User: What surface does this minibinder cover on the bacterial flagellar secretion chaperone FliS?

Target: MDQRRHAERTYHSVRVKTASGPRVILMFYEGGLKAAGLAKRKIIEGNIREAYKYRGKLLCVLSGLLSSLTVEAGHKEVNSFLFLYSYMSKLAREAQIDKQDHASFDEIMRILTELRSSWQRMLVDNGIV

Starting binder: MSDEEFIEKLVSEGLLEDYKESILYYILKPALEFFKVVLKYLKKIKERMEKEGEDVKELEKIIKDAEEKIKKMEEEQ

Computed backbone of the complex, before any changes:
Amino acid sequence: MDQRRHAERTYHSVRVKTASGPRVILMFYEGGLKAAGLAKRKIIEGNIREAYKYRGKLLCVLSGLLSSLTVEAGHKEVNSFLFLYSYMSKLAREAQIDKQDHASFDEIMRILTELRSSWQRMLVDNGIV
Amino acid sequence: MSDEEFIEKLVSEGLLEDYKESILYYILKPALEFFKVVLKYLKKIKERMEKEGEDVKELEKIIKDAEEKIKKMEEEQ
């Protein structure tokens, strides 16, 4: 039992350390899209508790995107991304979930879809994926 | 482990720090088309904020800086 648990932690640590930063960002965009989509689906179904759960997962993704760049805010280019990520975080926090309004998640999904597509294209063009 | 669990672990354990230099490299150097997508949405956000009477001063500065960067990158082509 303990040896299996140790080996599993070792495998997870190796995966984390070998994944490139650009691929991690792509995973975050995809994870955000999944969470936003699930939040929207639960709103449509009237399952408010689960909608809040998936909003929480989306906020986790957005916090990671913000933290990946916040230390480097001295570069002007970073401020554009920080503002857009903060905007999406604000949309998620202020979403009218109790009123079964999924508009905020629709907007977040539109933004993340294009960010993901463009980021993925950059990876392909640079031979990363 | 699922991608969701991996993401949550990266965030909760502060492991994104290990990737930040790699992330910055691709943001700062070859991402002209990606940067243009970001700028497009910032401009859309600004229009909405203006219509709602919100202060756009900070966002205008960010947009100006981004436009200057894009212009420089295009001139270097």

Expert: A broad, mostly helical one. Binder helix 1 lies against target M27, F28 and K57, and helix 2 reaches from target G21 to H75. Helices 3 and 4 cover the target's F81, F83 and L84, with helix 3 extending to E114 and W119. All structures here are computed, as is every verdict on whether a mutation strengthens, weakens or preserves binding.

User: Do S22F and V38M make it a weaker binder?

Expert: Yes, it is predicted to be far weaker. Binder F22 rests against target G21 but loses serine's hydrogen bond to that backbone. Binder M38 keeps valine's neighbours and also reaches target L115. Either larger side chain may crowd the interface.

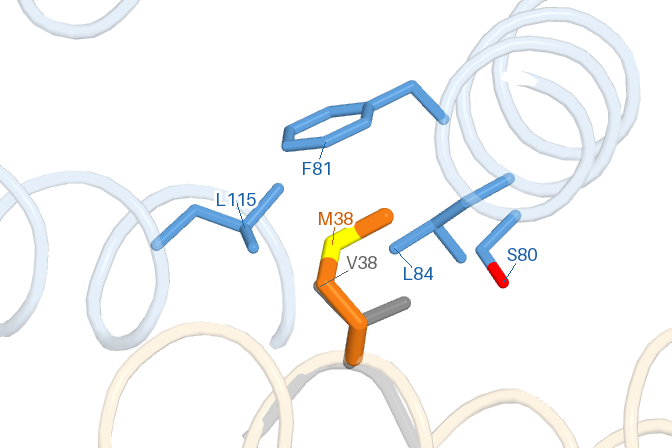
V38M beside target S80, F81, L84 and L115, with the old side chain gray, the new one orange and target residues blue. In every panel, a dashed line is a polar contact in that particular model; the description keeps to bonds found in a majority of the models.

User: After V38S and M49K, does binding go down?

Expert: No, predicted binding stays about level with the parent, meaning the best design so far, which is kept. Binder S38 gives up target L84 but hydrogen-bonds to S80, perhaps a fair exchange. Binder position 49 only grazes target F83 either way.

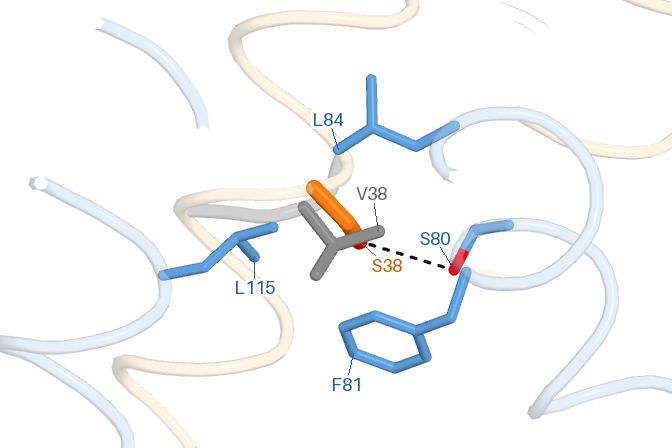
V38S with target S80, F81, L84 and L115.

User: Would L16V and K20I make the binder better?

Expert: Probably not; the modelled candidate looks about unchanged, so the parent stays. Binder V16 retains target F28 and G64 and adds S68, while binder I20 settles against target I25 and S68. Contacts with target H12 and R15 disappear, possibly offsetting the gains.

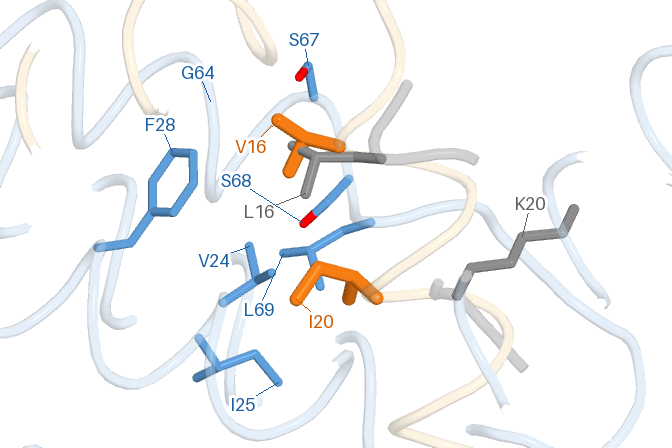
L16V and K20I near target I25, F28, G64 and S68.

User: Summarise the binding consequence of F6I with K40R.

Expert: Reduced binding is predicted. Binder F6 spans target R15, V16 and M27, whereas the smaller isoleucine reaches only M27. Binder R40 preserves the salt bridge to target E114, so the lost ring is the likelier cause. Binder D3 also ends up near the like-charged target E30.

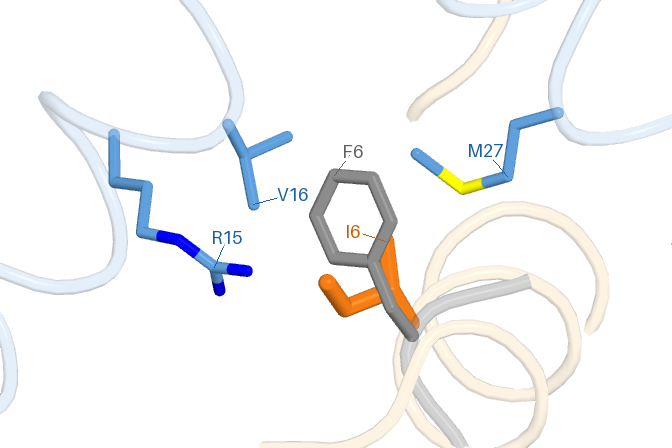
F6I with target R15, V16 and M27.

User: What is the effect of E8F and L28F?

Expert: Negative, by prediction. Binder F8 lies against target K57 and C60 but cannot form glutamate's salt bridge to K57. Binder F28 adds target V78 to H75 and E77. The extra nonpolar contact may not repay the lost charge pair.

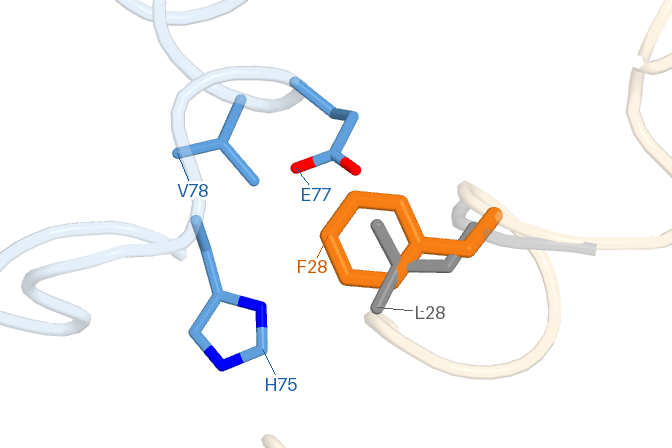
L28F with target H75, E77 and V78.

User: Does the candidate with E4L and L42M bind less or more avidly than the parent?

Expert: Less avidly, as computed. Binder position 4 leaves its salt bridge with target K57 for contact with G31, K34 and A35. Binder M42 holds target S80 and F83 but loses L84, which branched leucine may fit better. Either loss could matter.

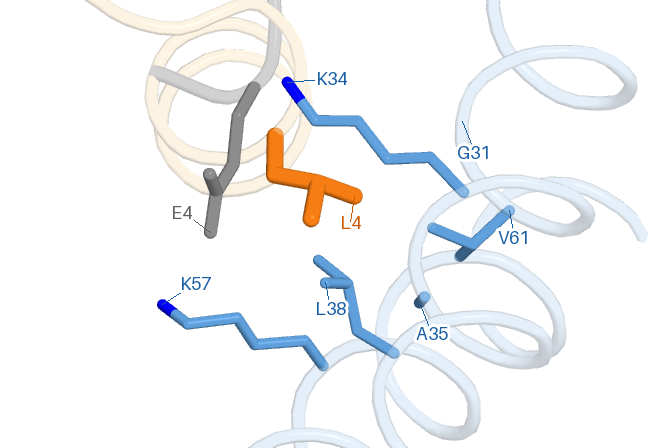
E4L among target G31, K34, A35 and K57.

User: Is the binder weaker with Y19M and L59V?

Expert: Yes, weaker binding is expected. Binder Y19 hydrogen-bonds to the backbone of target V16 and covers A19, S20, G21 and V24. Methionine, lacking ring and hydroxyl, keeps only the last two. Binder V59 still meets target F83, which points tentatively to the missing tyrosine.

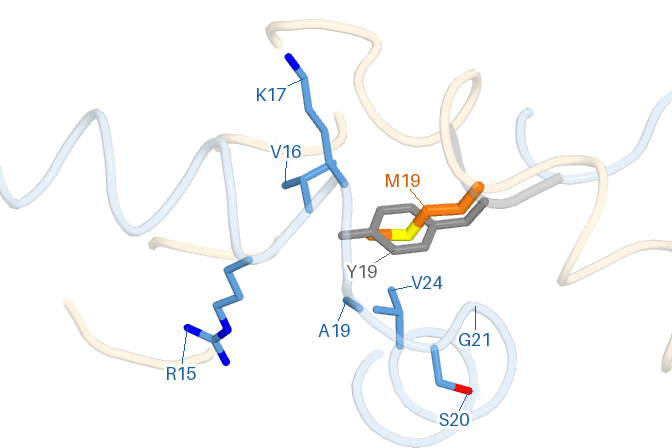
Y19M with target V16, A19, S20, G21 and V24.

User: Does binding drop after L24F and F34S?

Expert: No, predicted binding rises, and this candidate becomes the parent. Binder position 24 exchanges target E72 for L69, V71, H75 and V78, a largely nonpolar setting for a ring. Binder S34 sheds phenylalanine's contacts with target Y29, L115 and W119, keeps F81, and hydrogen-bonds to S118, previously bonded through the binder backbone. A small polar residue may fit more easily there, though either mutation could supply the gain.

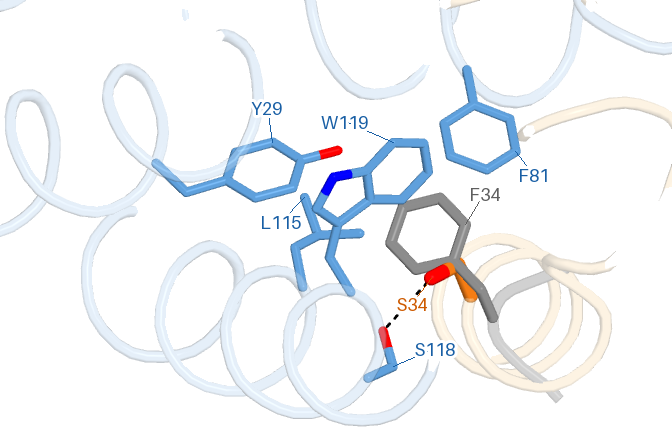
F34S with target Y29, F81, L115, S118 and W119.

User: Would D18Q and I27A improve on that?

Expert: Probably not; predicted binding is similar, and the parent stands. Binder Q18 brushes target K17, where aspartate has no steady partner. Binder A27 loses target L69 and F81, keeps W119 and gains P22. The binder also shifts and helix 1 finds new partners, making the mutations hard to judge separately.

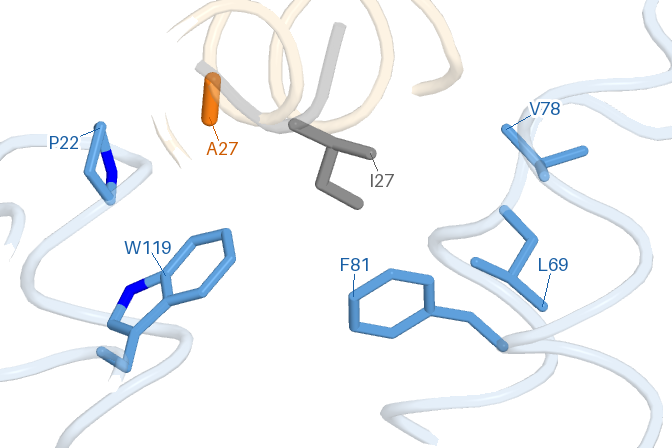
I27A with target P22, L69, F81 and W119.

User: Sum up what F24L with K69Y does to binding.

Expert: Essentially unaltered binding is predicted, so neither is adopted. Of the ring's four target partners, binder L24 keeps only H75, while binder Y69 leans on target E77, which lysine only skims. Either the effects cancel or that ring matters little.

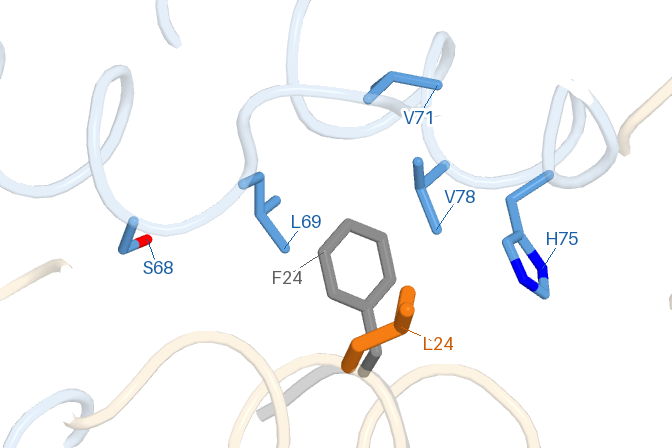
F24L with target L69, V71, H75 and V78.

User: Briefly, what is the effect of L10I and A31M?

Expert: Strongly negative, as modelled. Binder I10 loses leucine's contact with target F28. In the binder's loop, M31 presses on target W119 and M122, which alanine scarcely reaches, and the bulk may disturb the fit. Binder E4 also loses its salt bridge to target K57.

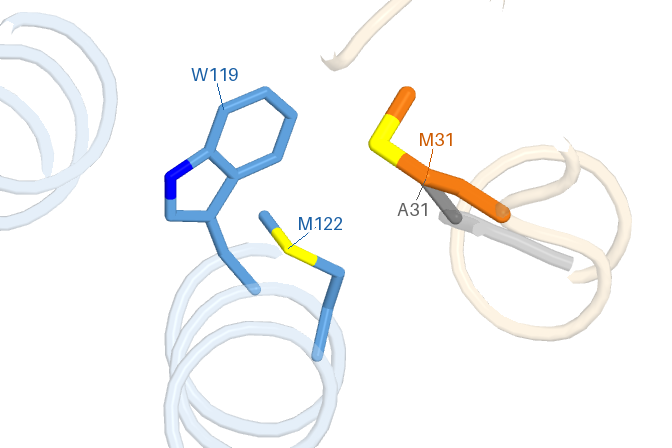
A31M with target W119 and M122.

User: With E8D and Y41M, is binding less or more avid?

Expert: Far less avid, by prediction. The shorter binder D8 keeps its charge but no longer pairs with target K57. Binder M41 retains tyrosine's packing and adds target L115, yet loses the hydrogen bond to E114. Both missing polar links plausibly contribute.

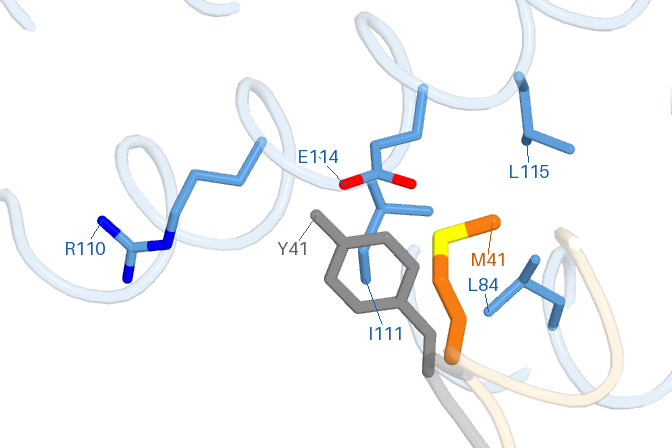
Y41M with target L84, I111, E114 and L115.

User: Do F24L and P30Y weaken the binder?

Expert: No, it is predicted to be far stronger, and this candidate becomes the parent. Binder L24 again keeps only target H75. Binder Y30 meets target M122 and N126, as proline does, so the partners alone don't explain the gain. Tyrosine may cover them better, or removing proline may relax helix 2; binder A31 now rests on target W119. Since F24L brings no gain alongside K69Y, P30Y is the likelier source, though it is not tested alone.

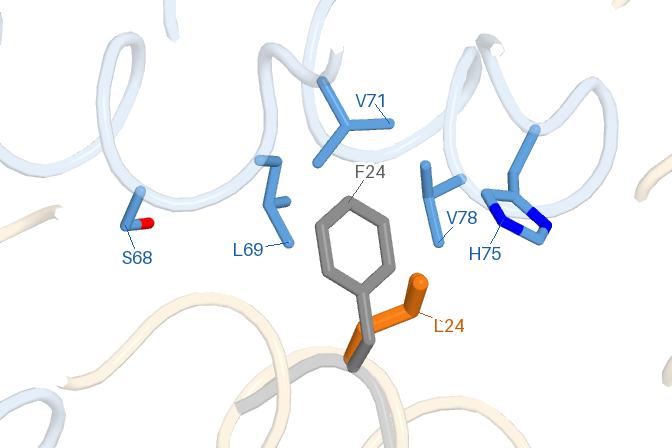
F24L beside target L69, V71, H75 and V78.

User: After L10A and Y26N, does binding fall?

Expert: No, computed binding stays roughly level, and the parent remains. Binder A10 nearly loses target F28, and binder N26 keeps target P22 but not I128. These larger side chains appear dispensable here.

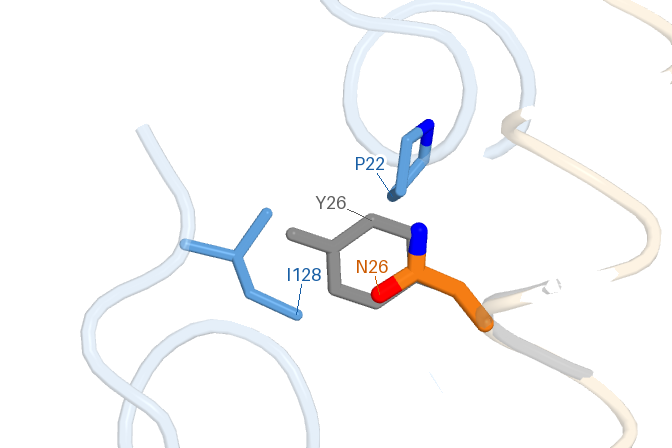
Y26N with target P22 and I128.

User: Would M1D and K40R help?

Expert: Probably not; predicted binding hardly moves, so neither is kept. Binder position 1 swaps a faint touch on target H12 for a salt bridge to K34, perhaps worth little at a flexible terminus. Binder R40 pairs with target E114 just as lysine does.

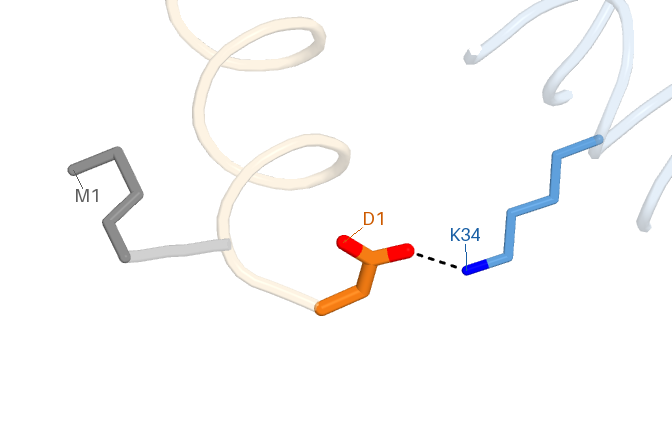
M1D near target K34, with the old binder laid onto the new pose.

User: Summarise the consequence of E8W with A31I.

Expert: Greatly reduced binding is predicted. Binder W8 trades the salt bridge with target K57 for contact with C60. Binder I31 adds target M122 to alanine's W119, possibly crowding the loop. Both changes echo earlier setbacks, but their shares cannot be separated.

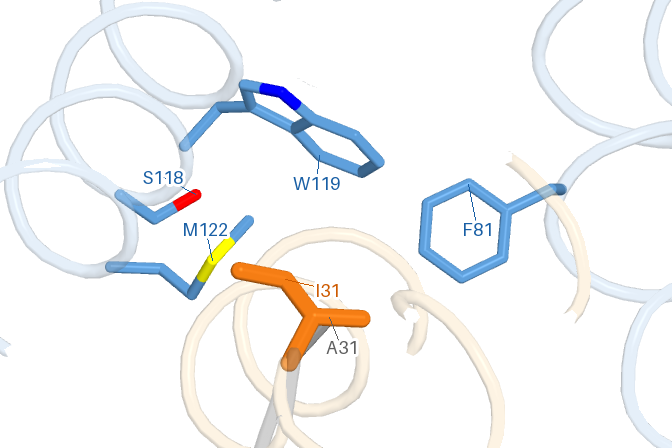
A31I with target F81, S118, W119 and M122.

User: Which design is best overall?

Expert: The candidate carrying P30Y and F34S, with position 24 back to leucine. It is predicted to bind far better than the start, and its interface is modelled with confidence.

Final binder: MSDEEFIEKLVSEGLLEDYKESILYYILKYALESFKVVLKYLKKIKERMEKEGEDVKELEKIIKDAEEKIKKMEEEQ

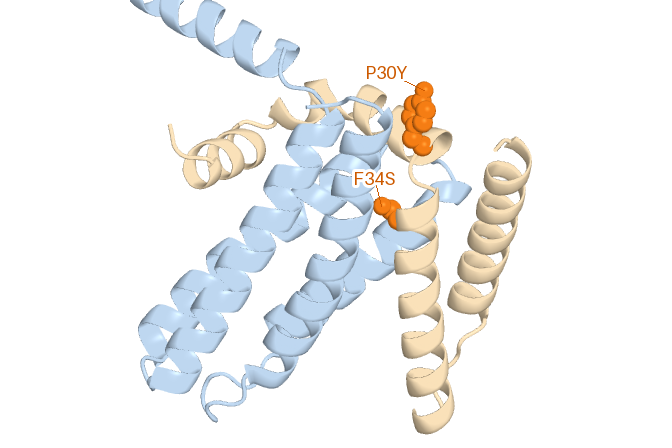
The final complex, target pale blue and binder pale orange, with P30Y and F34S as orange spheres.

User: What does this target want from a binder?

Expert: The predictions favor broad nonpolar packing secured by well-placed polar groups, although paired mutations make each assignment an inference. On the binder, they favor glutamates at 4 and 8 for target K57, an aromatic ring at 6 by target M27, and hydrogen-bonding tyrosines at 19 and 41 for target V16 and E114. Along the target helix from S118 to N126, they favor binder Y30, a small A31 and a polar S34. Binder V38 and L42 cover the patch around target S80 and L84, with serine tolerated at 38.

The predictions disfavor breaking the salt bridges to target K57 by mutation, removing binder Y19 or Y41, and adding bulk at binder 31 or at 22 and 38 together. Touching more of the target does not by itself improve predicted binding.